Side-chain substitutions in a nanobody against YhbY

The target was the ribosome assembly RNA-binding protein YhbY from Myxococcia.

Target sequence: MAPPPRPAPPLSGNQSRHLRALAHSTKPVVQVGKNGWSAGLRAEIDAALLAHELIKVRITGEAPLDSGALAVHIAAENGAAVVQTVGHTLTVYRRHPNKPKIELPKRRQGARP

Starting nanobody, numbered sequentially along the chain: QVQLQESGGGLVQAGGSLRLSCAASGSTGRIKMNGWYRQAPGKQRELLASILSNGAIRYADSVKDRFTISRDNAKNTVYLQINSLKPEDTAVYYCNSVVQRANYYYYSYWGQGTQVTVSS

Structure prediction before any mutation:
């Protein structure tokens, strides 16, 4: 595994709203069950982010963690932004390093690389 | 934004100990988790220990009983005490902070790392 990529800057408010709007009709593609946070789940989320960039992760009633705890793990270990938590569903975004699919609106805060 | 600075690494004999520090500066008020990770050459970065803002602590099985995470909120500093070091603990050690910037938005900040080298 390569070292973590340089962290992308935090999303602006308008970029986050754009992603939440795109996710409105998206079904969850990853479920979190009784095993909770695991290396397998991390790998599953990574693969989903590479395929889709914007995903929903659903926490089932059997899971031993809440949405806040899951959000912390995803943000830290997948290098992804958690842009929404509603009930037991998290909306998660990570730009593909080579072949991005989602075009974000321009930042209004002037942040640049 | 949050900047993190690790310190306390170095060269140590097997069986020895080090205390790693991670000082946070900037907009630190919304930190929800602090974590310590390491990455050895050719290996994946692995989580060693984390401490949530509510005080809950977790350790990886590989370092349980040898490593202790702690936090000094007054100094905005997180520590990792690493005891009974073995050559296989040789790695760059990174600290991490996860920030909640709104009721729903989480983002992760990382330090630049500190090298720990354990000689036999």
């Amino acid at each position: 595994m390569a070292p973590p990529p340089r962290p992308a800057p935090p999303l602006s408010g308008n970029q986050s709203r754009h992603l939440r709007a795109l996710a409105h009709s998206t079904k969850p593609v990853v479920q979190v069950g009784k095993n909770g946070w695991s290396a397998g789940l991390r790998a599953e989320i990574d693969a989903a982010l590479l395929a889709h960039e914007l995903i929903k992760v659903r926490i089932t009633g059997e899971a031993p963690l809440d949405s806040g705890a899951l959000a912390v793990h995803i943000a830290a270990e997948n290098g992804a932004a958690v842009v929404q938590t509603v009930g037991h569903t998290l909306t998660v975004y990570r730009r593909h390093p080579n072949k991005p699919k989602i075009e974000l609106p321009k930042r209004r805060q002037g942040a640049r690389p | 934004q949050v900047q993190l600075q690790e310190s306390g690494g170095g060269l140590v004999q097997a069986g020895g100990s080090l205390r790693l520090s991670c000082a946070a500066s900037g907009s630190t008020g919304r930190i929800k988790m602090n974590g310590w990770y390491r990455q050895a050459p050719g290996k994946q970065r692995e989580l060693l220990a984390s401490i949530l803002s509510n005080g809950a602590i977790r350790y990886a099985d590989s370092v349980k009983d040898r490593f202790t995470i702690s936090r000094d909120n007054a100094k905005n500093t997180v520590y990792l005490q690493i005891n009974s070091l073995k050559p296989e603990d040789t790695a760059v050690y990174y600290c991490n902070s996860v920030v909640q910037r709104a009721n729903y938005y989480y983002y992760s900040y990382w330090g630049q790392g500190t090298q720990v080298t354990v000689s036999s």

All structures and effects on binding described here were computed, and none was measured.

The first step, L52M+V98Y, lowered predicted affinity. The nanobody's Leu52, in CDR2, had made no steady contact, while Val98, in CDR3, had rested against the target's helical residues Val72 and Ala76. The variant could not be placed reliably on the target. Tyrosine may have been too bulky at 98, although the substitutions were not separated. The starting design remained the running best.

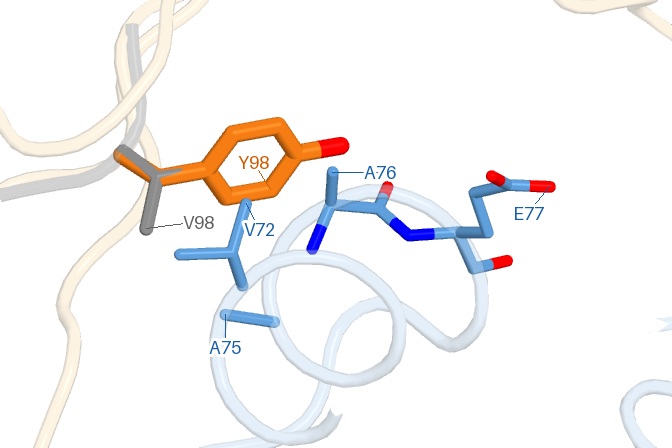
V98Y overlaid on the earlier pose near target Val72, Ala75, Ala76 and Glu77, with the old side chain gray, the new one orange and target residues blue. Throughout, dashed lines are the polar contacts of just the one model drawn; the discussion ignores those that don't recur across predictions.

Y105Q, in CDR3, left predicted affinity about the same and was not kept. The tyrosine had hydrogen-bonded to the backbone of target Leu11 and lain against Leu11, Ala81 and Val83. With glutamine the binding geometry was uncertain, so the contacts did not explain why removing the ring was tolerated.

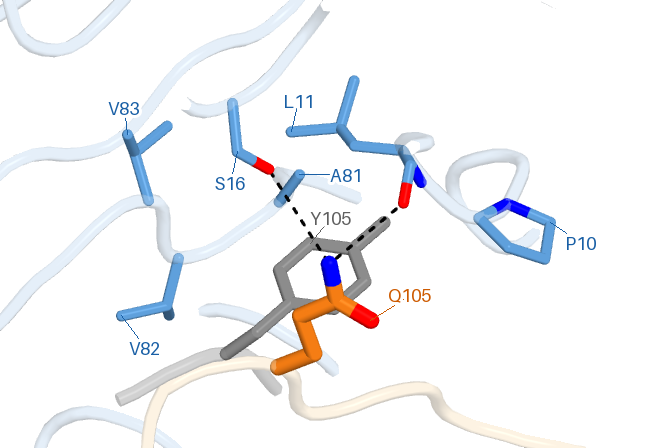
Y105Q beside target Pro10, Leu11, Ala81 and Val83.

The predicted effect of Y105V+Y106W was negative. Besides replacing Tyr105, this step altered the nanobody's Tyr106, which had contacted target Ala71, Val72 and Val82 and formed a backbone-to-backbone hydrogen bond with Val82. No dependable complex emerged, and either the smaller valine or the larger tryptophan could have spoiled the fit.

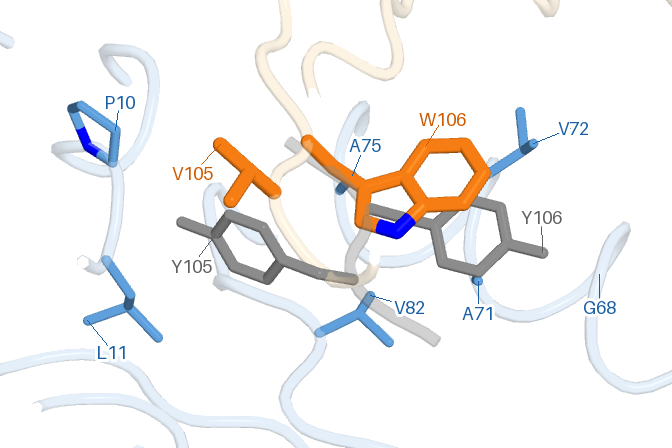
Y105V+Y106W with target Leu11, Ala71, Val72 and Val82.

With K32L+S108M, predicted affinity fell below that of the running best. Lys32, in CDR1, had only grazed target Val72, and Ser108, in CDR3, had lightly touched target Ala75 and Ala76. Both replacements were more hydrophobic, but the model was too uncertain to show whether they found anything to pack against.

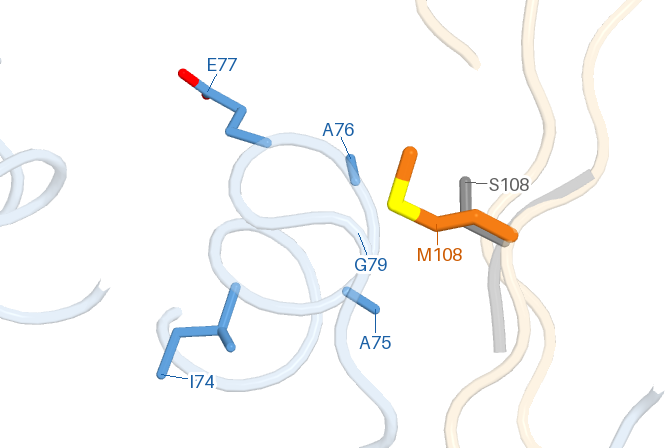
S108M overlaid on the earlier pose near target Ala75, Ala76 and Glu77.

V98W had a negative predicted effect. The compact valine had fitted against target Val72 and Ala76, whereas the tryptophan variant found no convincing placement. Together with the earlier tyrosine, this suggested little room for an aromatic ring between this CDR3 position and the target helix.

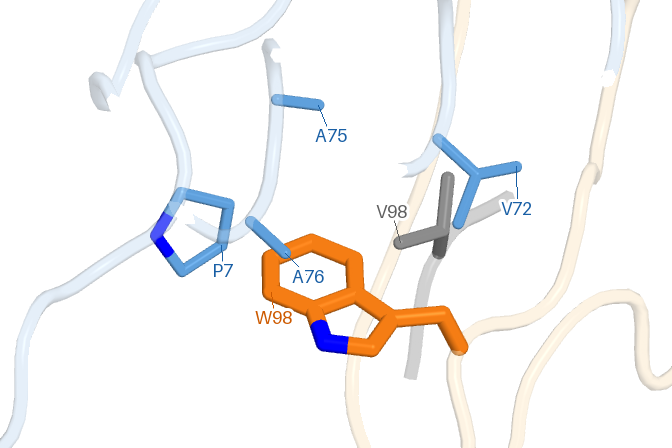
V98W facing target Pro7, Val72, Ala75 and Ala76.

Next came N96Y+Y104R, both in CDR3, and predicted affinity was lower. Asn96 had brushed target Ala76, and Tyr104 had leaned on target Arg20 and Gln84. The new contacts could not be assigned. An arginine near the target's Arg20 might have been repelled, or a tyrosine at 96 might have crowded the helix.

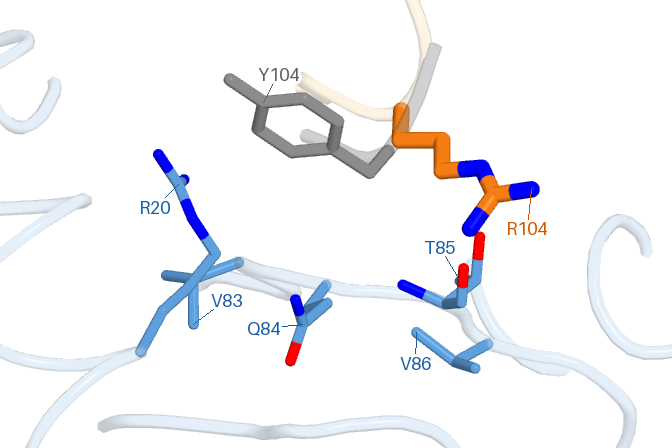
Y104R overlaid on the earlier pose beside target Arg20, Val83, Gln84 and Thr85.

R58I+Y106Q gave lower predicted affinity. Isoleucine could not reproduce the hydrogen bond from Arg58, in CDR2, to target His73, and glutamine put a polar group where a ring had covered target Ala71, Val72 and Val82. Either change could have mattered, and the variant's position on the target was unresolved.

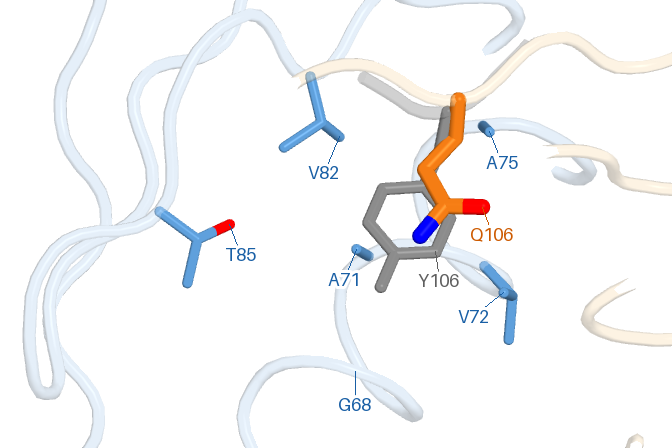
Y106Q among target Ala71, Val72, Ala75 and Val82.

For K32E, the predicted effect was negative. The substitution reversed the charge of a CDR1 side chain that had only just reached target Val72, and no reliable complex was obtained. So slight a contact did not explain the loss.

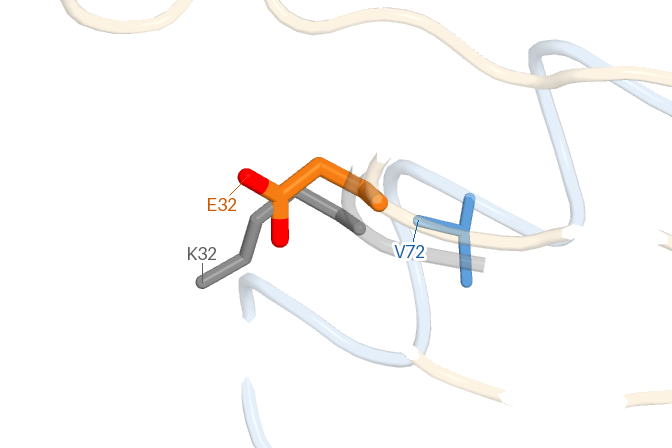
K32E next to target Val72.

R101V+Y106L was roughly neutral for predicted affinity. In CDR3, position 101 traded a glancing contact with target Pro10 for one with Pro113. Leu106 still covered target Ala71 and Val72, but lost the packing and backbone hydrogen bond with Val82. Elsewhere, the nanobody's Leu47 and Tyr107 gained contact with target Glu77 and Pro7, respectively, while its Tyr104 left target Arg20. Gains and losses may have cancelled, and the pair was not carried forward.

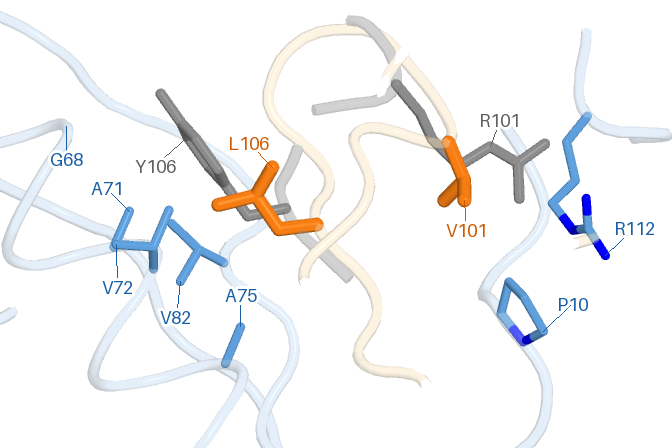
R101V+Y106L with target Pro10, Ala71, Val72 and Val82.

Predicted affinity dropped with R58S+Y104M. Serine was probably too short to reach target His73 as the arginine had, and methionine lacked the flat ring that had met target Arg20 and Gln84. With no trustworthy structure and both changes made together, neither could be singled out.

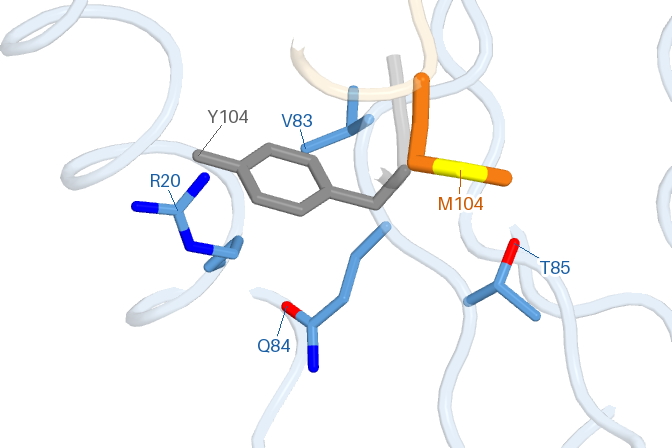
Y104M near target Arg20, Val83, Gln84 and Thr85.

K32L on its own lowered predicted affinity. Leucine might have seemed a natural partner for target Val72, which the lysine had skimmed, yet the variant had no well-defined binding mode. Since glutamate had also fared poorly, the lysine's positive charge or its role within the nanobody may have mattered more than its contact.

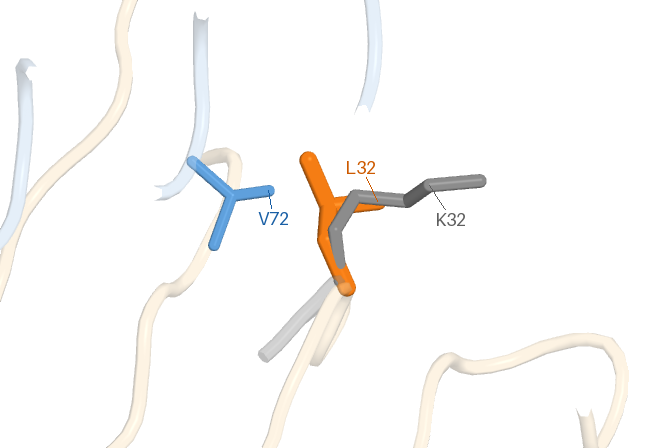
K32L next to target Val72.

R58N+Y105L had a negative predicted effect. It replaced the nanobody side chains that had hydrogen-bonded to target His73 and the Leu11 backbone. Asparagine had less reach and leucine had no hydroxyl, so both bonds may have been lost, but the modelled complex was too doubtful to confirm this.

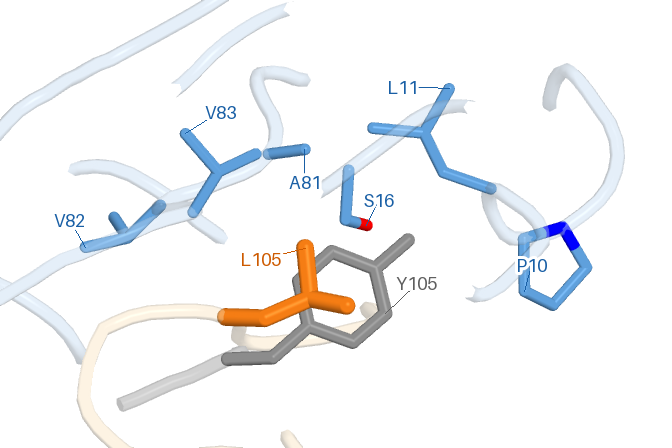
Y105L overlaid on the earlier pose near target Pro10, Leu11, Ala81 and Val83.

After S108E, predicted affinity was lower, and the starting design was still the running best. The serine had sat at the edge of target Ala75 and Ala76, whose methyl groups offered nothing to stabilize a charge. That mismatch was a plausible cause, though the glutamate could not be located with confidence.

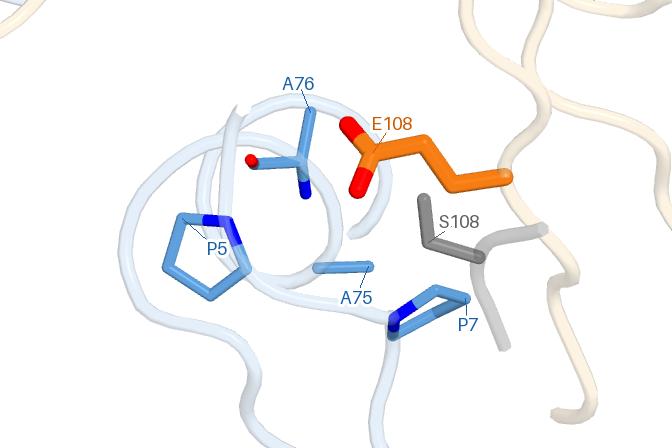
S108E with target Pro5, Pro7, Ala75 and Ala76.

S108V raised predicted affinity and became the running best. Where serine had made only marginal contact, valine packed against target Ala75 and Ala76. A small, branched, nonpolar side chain probably suited this alanine patch better than a long or charged one. The surroundings shifted too: the nanobody's Met33 gained contact with target His73, while framework Tyr37 hydrogen-bonded to target Glu77 and Leu47 lay against it. In exchange, CDR3 lost the contacts of Tyr104 with target Arg20 and Tyr105 with target Val83, along with the backbone bond from Tyr106 to target Val82.

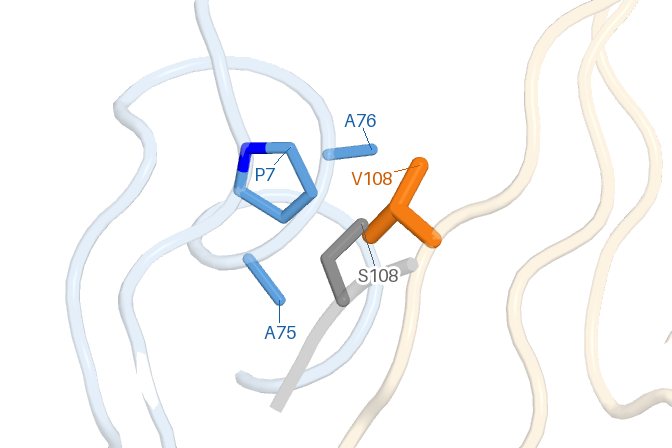
S108V with target Pro7, Ala75 and Ala76.

On that background, the predicted effect of L52Y+N103P was positive, and both substitutions were carried forward. In CDR2, Leu52 had scarcely reached target Ala69 and Val72, whereas Tyr52 settled against Ala69 and hydrogen-bonded to His73. Position 103 had no steady target contact before or after, and the nanobody's Leu47 lost its contact with target Glu77. The tyrosine's ring and hydroxyl offered the more visible explanation, but proline could have helped by stiffening CDR3, and neither was tested alone.

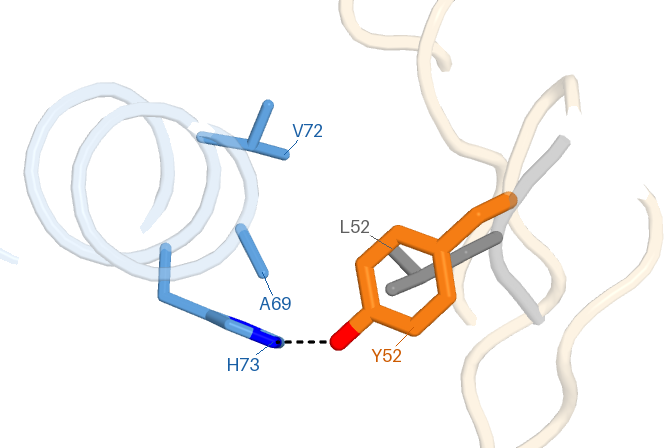
L52Y beside target Ala69, Val72 and His73.

R58Y lowered predicted affinity and was set aside. In the running best, Arg58 donated a hydrogen bond to the backbone of target Pro64, while the tyrosine instead lay against target Trp37. The nanobody's Leu47 and Tyr105 picked up target Glu77 and Pro113, respectively, but its Val108 lost target Ala75. The new packing apparently did not repay what was given up.

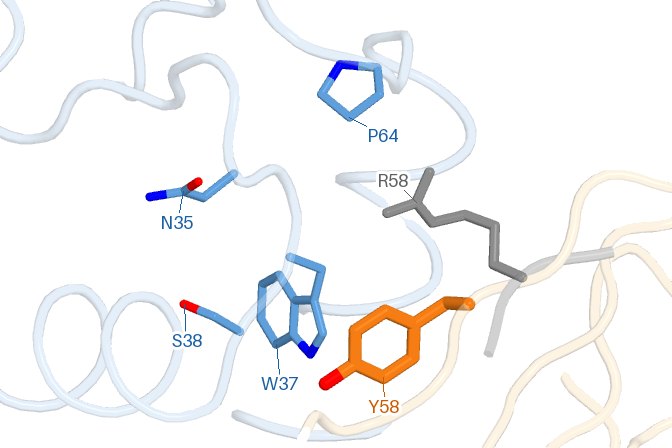
R58Y near target Asn35, Trp37, Ser38 and Pro64.

The predicted effect of N96D was negative. Asparagine and aspartate both made only faint contact with target Ala76, but the hydrogen bond between the nanobody's Tyr37 and target Glu77 disappeared. The added negative charge may have pushed that glutamate away, which would explain how a substitution of nearly identical shape could do harm.

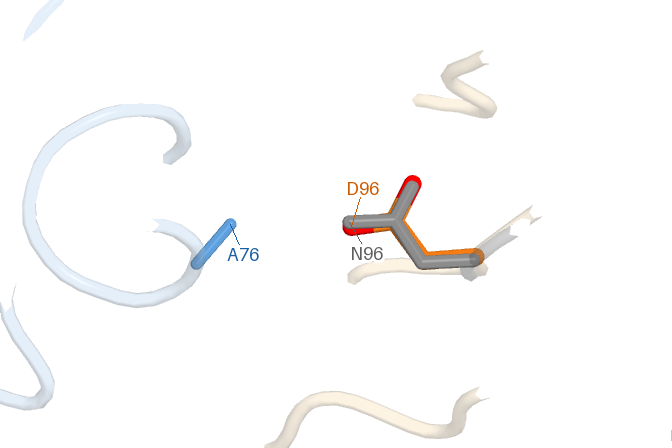
N96D next to target Ala76.

Y105Q, now made alongside L52Y+N103P+S108V, gave much higher predicted affinity and was kept. By this stage Tyr105 rested only on target Pro10, without its original bond to the Leu11 backbone. Glutamine touched target Pro10 and Leu11 lightly, and the nanobody's Tyr107 took over the packing against Pro10, while its Arg58 lost the bond to target Pro64. Removing a ring that had little left to do may have let CDR3 settle, although the contacts did not account for so large a gain. The same substitution had been neutral in the starting design, so its value depended on the rest of the sequence.

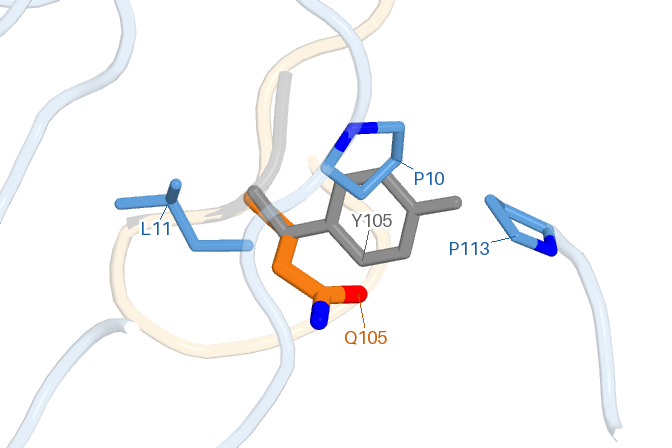
Y105Q with target Pro10, Leu11 and Pro113.

Y104D had a strongly negative predicted effect. The nanobody's Tyr104 had stretched along target strand residues Val82, Val83 and Gln84 and hydrogen-bonded to the backbone of Thr85. Aspartate made no steady contact, and the nanobody adopted a different pose. The tyrosine probably served as an anchor that a short, charged side chain could not replace.

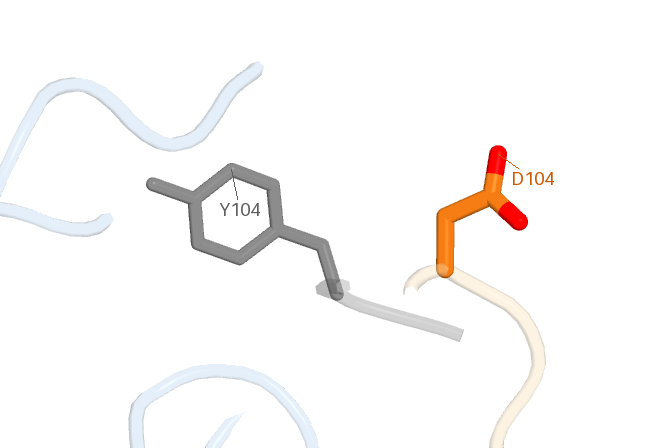
Y104D with the earlier nanobody overlaid on the new pose and no target residue near enough to draw.

The best design overall carried L52Y+N103P+Y105Q+S108V. Its predicted affinity was much higher than that of the starting nanobody, and its interface was modelled with confidence.

Final sequence: QVQLQESGGGLVQAGGSLRLSCAASGSTGRIKMNGWYRQAPGKQRELLASIYSNGAIRYADSVKDRFTISRDNAKNTVYLQINSLKPEDTAVYYCNSVVQRAPYQYYVYWGQGTQVTVSS

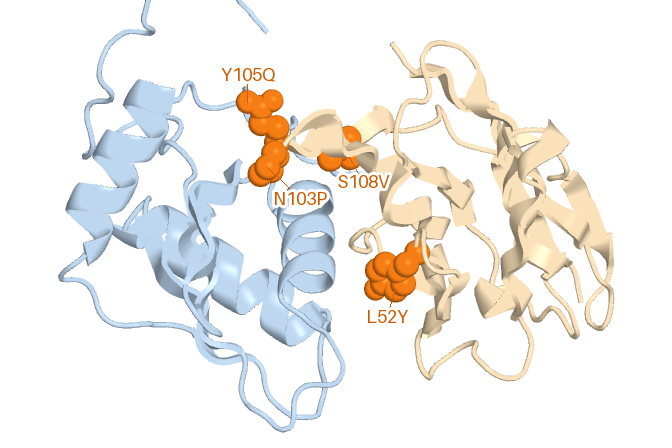
The final complex, with the target pale blue, the nanobody pale orange and the substituted side chains as orange spheres.

Taken together, the predictions favored a binder that covered the target's helix from Ala69 to Glu77 and its neighboring strand. Against the helix, they favored compact nonpolar side chains at nanobody positions 98 and 108: Val98 joined Met33 on target Val72, and Val108 met target Ala75, Ala76 and Pro7. Tyrosines combined packing with hydrogen bonds, Tyr52 at target Ala69 and His73, Tyr37 at target Glu77, and Tyr104 along target Val82 to Thr85. The nanobody's Tyr106 bridged helix and strand, although leucine was tolerated there in a paired change.

The target's N-terminal loop supplied the rest of the site. Its Pro10 met the nanobody's Tyr107, its Pro4 met framework Arg45 and Trp110, and its Met1 and Ala2 met framework Gln39. Beside this loop, glutamine was preferred to tyrosine at nanobody position 105 once the other substitutions were in place.

On the nanobody, the predictions argued against large aromatics at 98, negative charge at 32, 96, 104 or 108, and leucine at 32. They also favored keeping Arg58, although only its replacement by tyrosine was tested alone, and they strongly favored keeping Tyr104 on the target's strand.